# Side-chain replacements in a minibinder against a rhodanese domain

A protein surface that mixes aromatic rings and prolines with charged side chains and exposed backbone poses a double problem: a binder must cover the nonpolar groups without stranding the polar ones away from water. Here that surface belongs to the rhodanese domain of the probable 3-mercaptopyruvate sulfurtransferase of *Schizosaccharomyces pombe*, and its partner is a 66-residue minibinder. All structures and binding effects described are inferred by computation, not observed.

Target sequence: NAQKTVLLDATWYLPTDTKNGKKEYLESRLPGAQYFDIDEAKDHKNPLPHMLPPADEFASYVGKLGIDRNTNVIIYDRKGFFSSPRVFWTFKVFGHEHVFLFPNAFNAWKTEGLELET

Starting binder: LRSIKVRMNKDDAQQLFVNAAIKYGVDEDEARRYGEDFFNSDDDAIFDVDIIFDDEFEELRDLLAQ

Here is the predicted structure of the unmutated complex.
């Protein structure tokens, strides 16, 4: 059984920024990348913003992205090393060991002139 | 894909986020508040951060073509 790899676009911008990570993802992405929405994957019952979700809600969320405990997860964001470390940390807190940051993935793809998925 | 392991705890990850935000023009106090928000945990565990080398681009391309 071949080990599955899922690529996550974790692009996120501060609320004061004119850019929107989900909008950018919907316009273009690395081929096959799923969007990890930091604003969705949080504890909605806590008034503090961006608190980590309960373990079962996290598992359900990433399961919809095709991620199980044997899935290799590669995480990028368009800035390189901004929001993706937060997503990486989330996976580690919940015990997912097959997770990797690839800070230069998006920039390298574009620099090589390869087609983005639209 | 080859990666390096950088040992990191919650505070190190939070500081990297804050530094990146400041680099991109965010006010330092605001960046620190958002960092606290993103990394709000009492967990003192040390994590190995697996960062894929920049020169692994060809393997990523090949992987995505499957």

Each mutant is made from, and compared with, the current lead, initially the starting binder. Residues belong to the binder unless marked as the target's.

## F17I

F17I, in helix 1, is predicted to be deleterious. F17 rests against target F82, whereas the mutant cannot be placed reliably. A smaller, branched side chain probably substitutes poorly for this contact between rings.

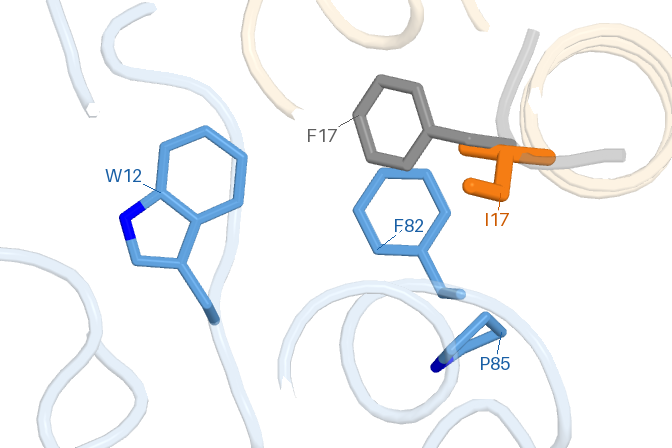
F17I near target W12, F82 and P85, with the old side chain gray, the new one orange and target residues blue. Here and below, any dashes link polar atoms that lie close in one sampled model; a bond that most other predictions lack is treated as absent in the text.

## D37Q and F39I

Together, D37Q and F39I in helix 2 are predicted to be deleterious. D37 touches target P49 and hydrogen-bonds to target H50, while F39 meets target W89. The mutant yields no dependable complex, and losing either the carboxylate or the ring could be responsible.

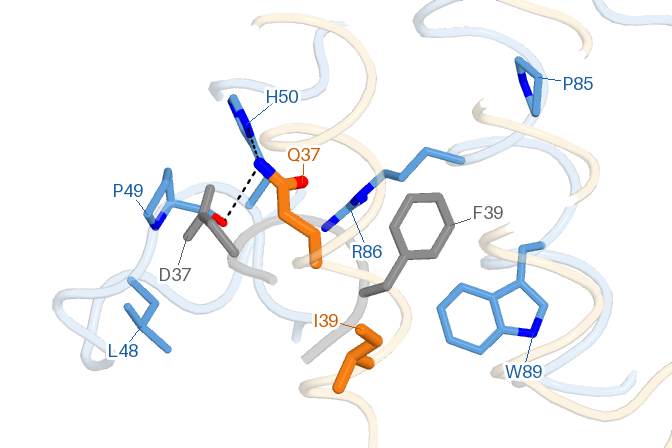
D37Q and F39I with target P49, H50 and W89.

## A20V and L60R

Combining A20V with L60R is predicted to be deleterious. A20 in helix 1 contacts target F81, and L60 in helix 3 lies against target F102 and A105. The mutant's position is uncertain, but burying a charge in the latter patch would plausibly be costly.

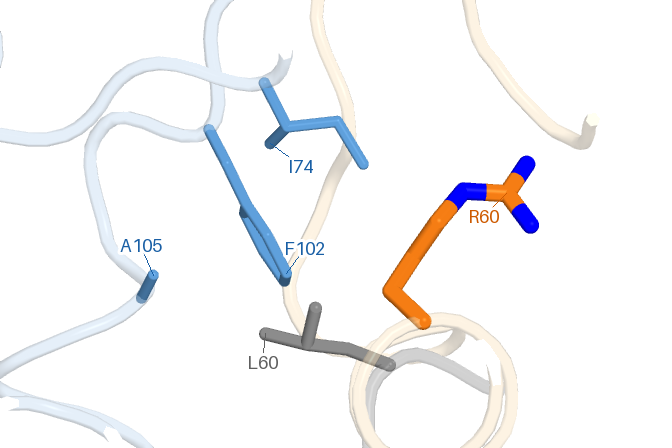
L60R with target I74, F102 and A105.

## D43V

The loop replacement D43V is predicted to be neutral. Valine settles against target V93, which aspartate only grazes, but this nonpolar contact brings no evident advantage. The starting binder remains the current lead.

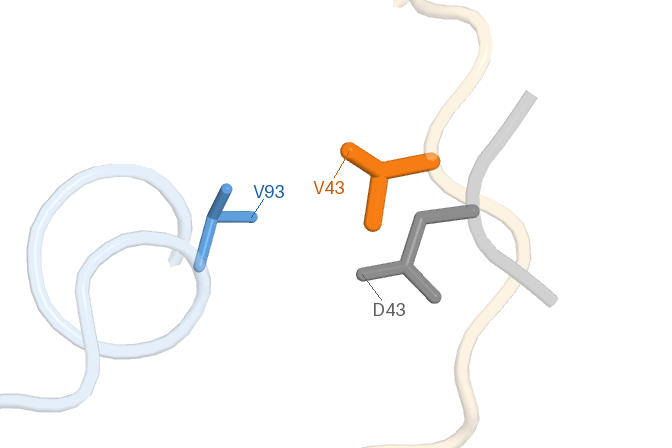
D43V beside target V93.

## S3F and I51W

The pair S3F and I51W is predicted to be deleterious. Loop residue S3 skims target F100, and I51 in strand 2 contacts target L101 and P103. The larger rings may be hard to accommodate, though no reliable model shows how they sit.

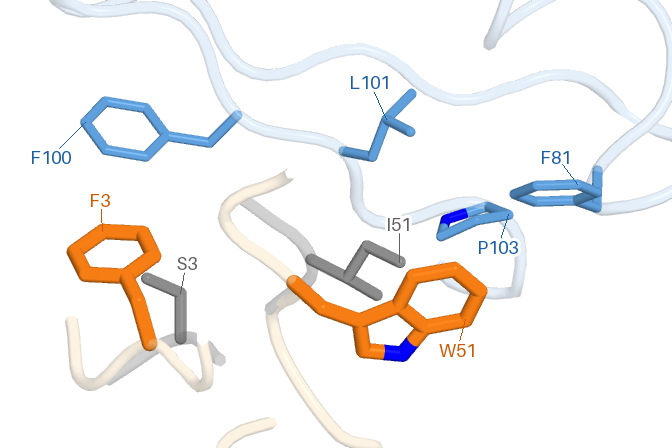
I51W and S3F with target F81, F100, L101 and P103.

## A13L

A13L, in helix 1, is predicted to be strongly beneficial. Alanine makes no persistent contact, whereas leucine reaches target W89, and L16 and F39 now meet target P85. Leucine apparently fills a hydrophobic gap beside the indole ring. This mutant becomes the current lead.

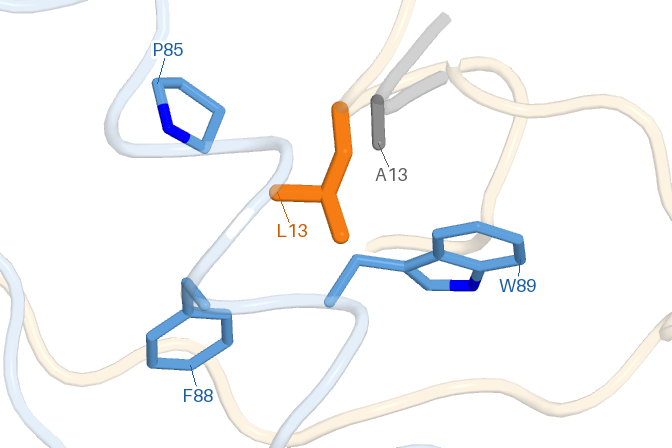
A13L with target P85, F88 and W89.

## F39M and D48T

F39M with D48T is predicted to be deleterious. Methionine keeps the contacts of F39 with target R86 and W89 but loses target P85, and K10 leaves target W89. In strand 2, T48 preserves a backbone hydrogen bond to target K92. The missing ring is the likelier cause, though it is not isolated.

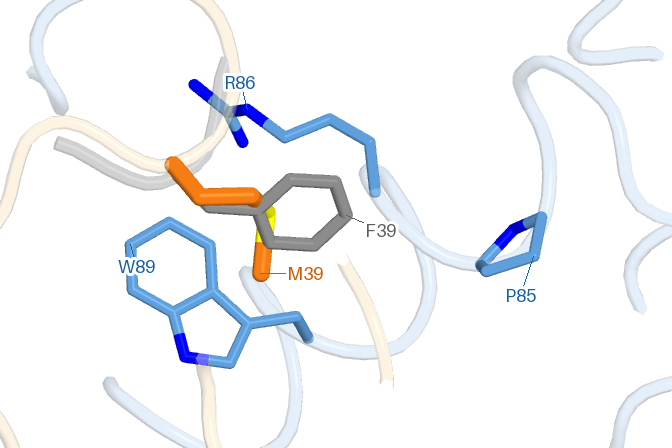
F39M with target P85, R86 and W89.

## F47L and E58F

F47L and E58F are jointly predicted to be beneficial, and both are carried forward. In strand 2, L47 keeps target K92 but gives up target W89. In helix 3, F58 brushes target E112, where glutamate had no stable partner. L13 also gains target P85, yet these small shifts do not clearly explain the improvement.

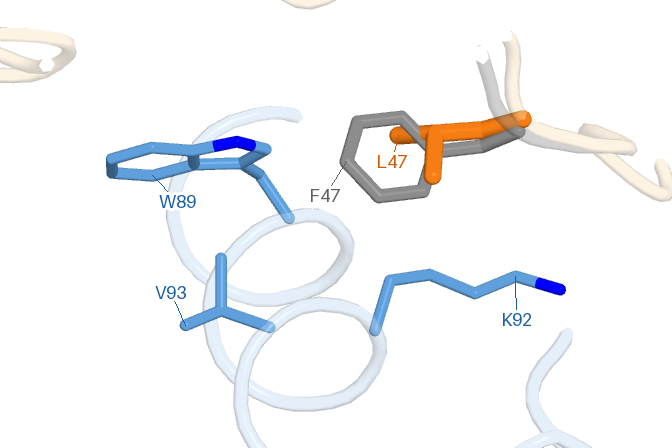
F47L with target W89, K92 and V93.

## F17I and N40F

Paired with N40F, F17I is predicted to be strongly deleterious. Position 17 exchanges target W12 and F82 for target P85, while loop position 40 stays on target M51. Since F17I is also unfavorable alone, the lost aromatic contacts probably contribute.

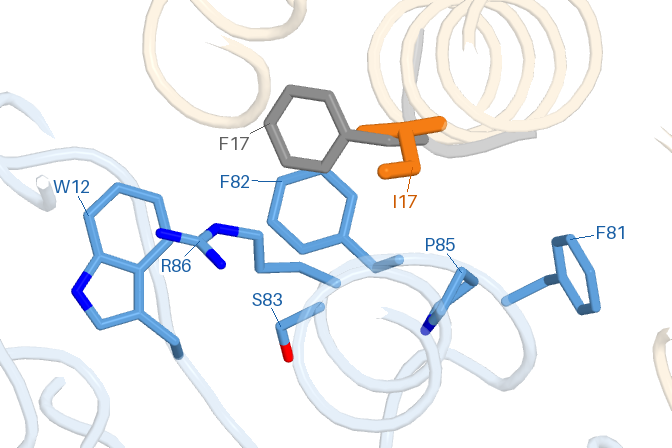
F17I with target W12, F81, F82 and P85.

## L1H and A20T

The mutant bearing L1H and A20T is predicted to be beneficial and becomes the current lead. A20 touches only target F82 in the preceding lead; threonine adds target K79 and F81 and hydrogen-bonds to the latter's backbone. This may outweigh the loss of the bond from Y24 to the target K79 backbone. H1 makes no lasting contact, but its contribution cannot be excluded.

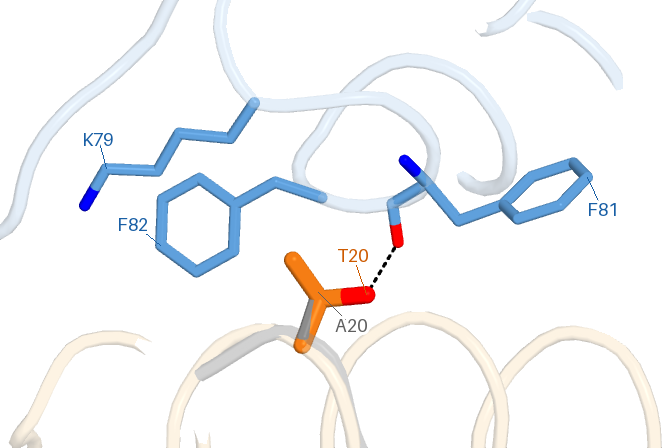
A20T with target K79, F81 and F82.

## Y34R and F39I

In helix 2, Y34R plus F39I is predicted to be strongly deleterious. Y34 covers target W12, L14, P15 and H50, and F39 covers target P85, R86 and W89. No credible complex emerges without these rings, suggesting that one or both anchor the helix.

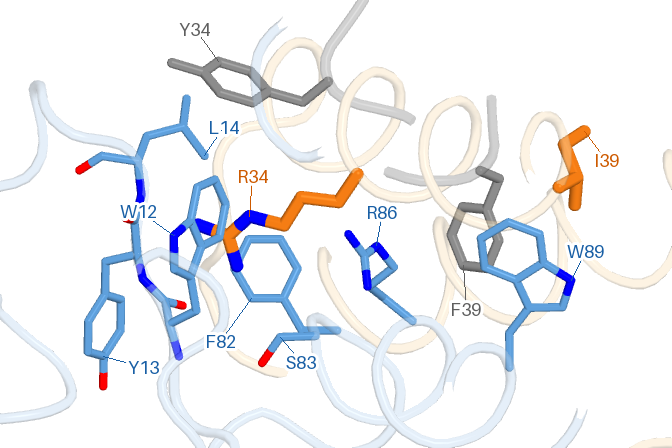
Y34R and F39I, superimposed on the current lead's pose, with target W12, L14, R86 and W89.

## F38L and F57L

F38L combined with F57L is predicted to be beneficial, and both enter the current lead. In helix 2, L38 loses target I38 but retains target W12, H50 and R86, including the backbone hydrogen bond to the arginine. In helix 3, L57 keeps target F102, W109 and L114 and adds target A108 and E112. F17 gains a main-chain hydrogen bond with target F81, so the smaller side chains may let the binder seat more closely.

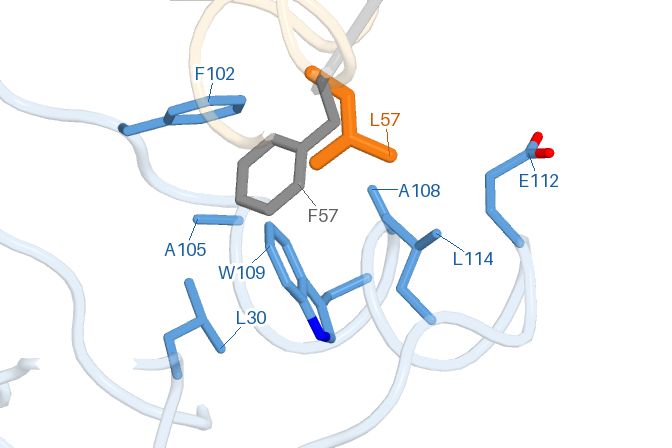
F57L with target F102, A108, W109, E112 and L114.

## D43I and L47E

The net effect of D43I and L47E is predicted to be neutral, and neither is kept. Like D43, I43 hydrogen-bonds to target W89, now through its backbone, and it adds target V93. E47 and D48 both disengage from target K92, so gains and losses may cancel.

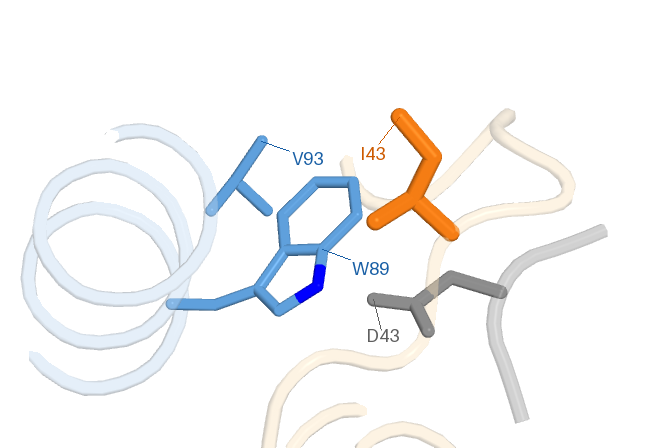
D43I with target W89 and V93.

## L13I and D50I

L13I with D50I is predicted to be deleterious. I13 still meets target P85 and W89, and I50 retains target F100 and the strand pairing with target L101. These unchanged contacts do not explain the result, although F17 loses its backbone bond and T20 leaves target K79, hinting that helix 1 shifts.

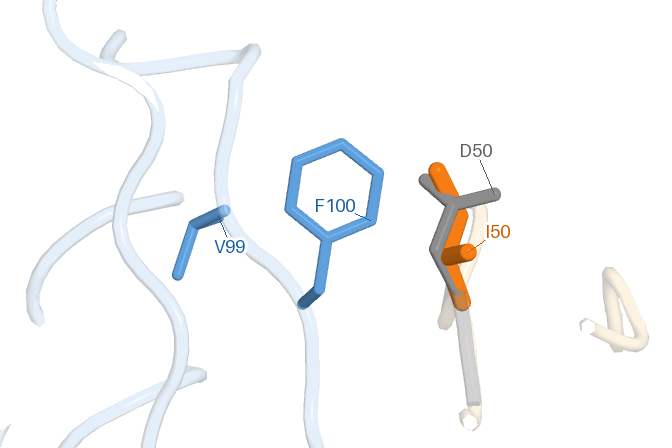
D50I with target V99 and F100.

## T20F and I52Y

Introducing T20F and I52Y is predicted to be deleterious. F20 touches only target F81 and lacks the hydroxyl that bonded to its backbone. Y52 preserves strand pairing but loses target I74. Either ring may be too bulky, and new hydrogen bonds from Y24 to the target backbone apparently do not compensate.

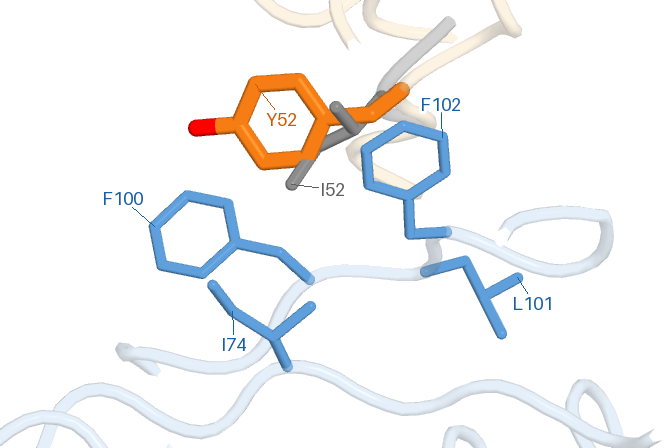
I52Y with target I74, F100, L101 and F102.

## Y24F and F58Y

Y24F and F58Y together are predicted to be neutral and are not retained. In helix 1, position 24 contacts target K79 with or without its hydroxyl. Y58 gains a hydrogen bond to target E112 but loses target L114, perhaps an even trade.

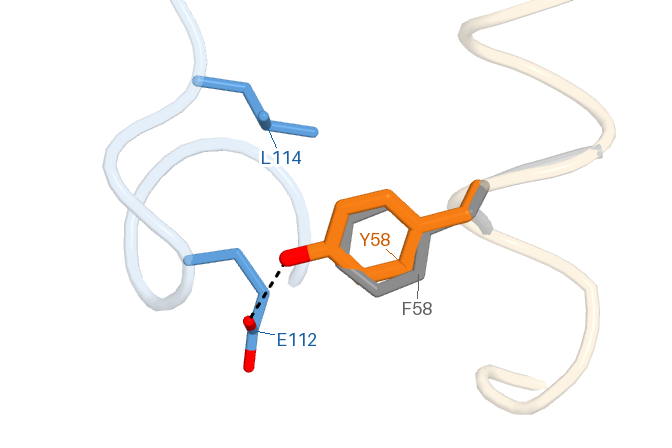
F58Y with target E112 and L114.

## Y24H and L57I

Y24H alongside L57I is predicted to be neutral, leaving the current lead unchanged. Histidine maintains the contact with target K79, while I57 exchanges target E112 and L114 for target A105. Both sites seem to tolerate these modest changes in shape.

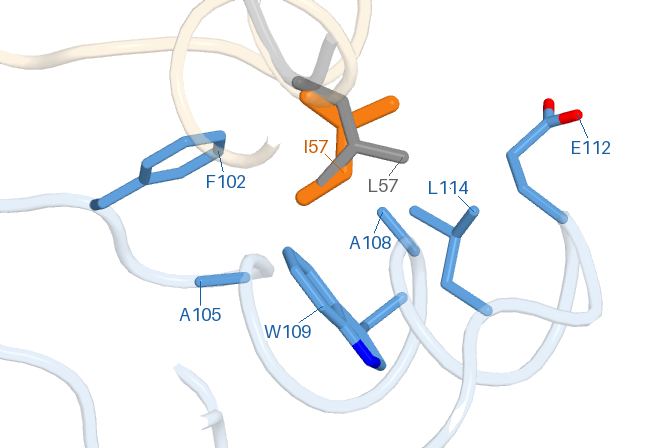
L57I with target F102, A105, A108, W109, E112 and L114.

## L13Y

On its own, L13Y is predicted to be strongly deleterious. Tyrosine keeps target P85 and W89 and adds target F88, but F17 loses its backbone bond, T20 leaves target K79 and F39 leaves target P85. The ring probably overfills the space that leucine occupies, displacing its neighbors.

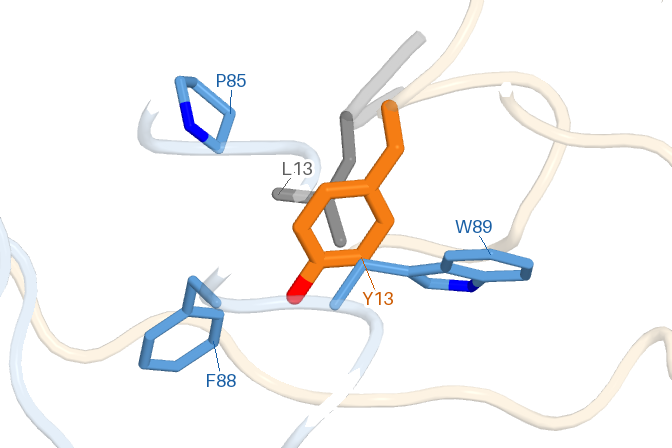
L13Y with target P85, F88 and W89.

## The resulting design and the target's preferences

The best design carries L1H, A13L, A20T, F38L, F47L, F57L and E58F. It is predicted to bind far better than the starting binder, with a confidently modelled interface.

Final binder: HRSIKVRMNKDDLQQLFVNTAIKYGVDEDEARRYGEDLFNSDDDAILDVDIIFDDELFELRDLLAQ

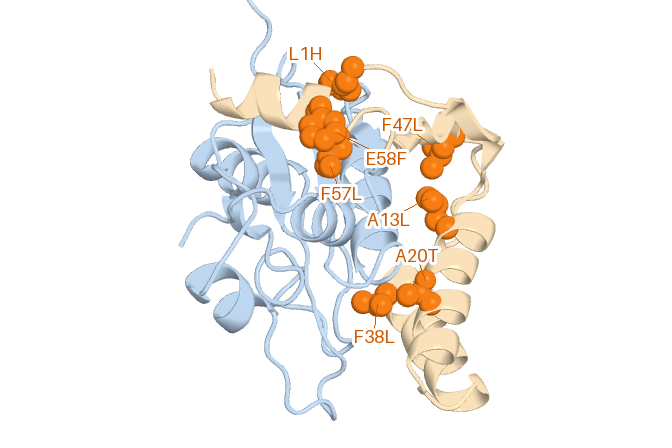
The final complex, with the target pale blue, the binder pale orange and side chains that differ from the start as orange spheres.

The predictions most clearly favor leucine at position 13, against target P85 and W89, and phenylalanine at 17, against target W12 and F82. Paired replacements give less direct support to threonine at 20, bonded to the target F81 backbone, to aromatic rings at 34 and 39, and to leucine at 38, 47 and 57. The modelled interface also rests on backbone pairing of D50 and I52 with target L101, and on nonpolar helix 3 side chains over target F102 and W109. Positions 24 and 43 appear permissive.

The predictions disfavor alanine or tyrosine at 13 and isoleucine at 17. Less certainly, they also disfavor large rings at 20, 51 or 52 and arginine at 34 or 60. Overall, they favor nonpolar side chains sized to the available space, leaving nearby backbone hydrogen bonds intact.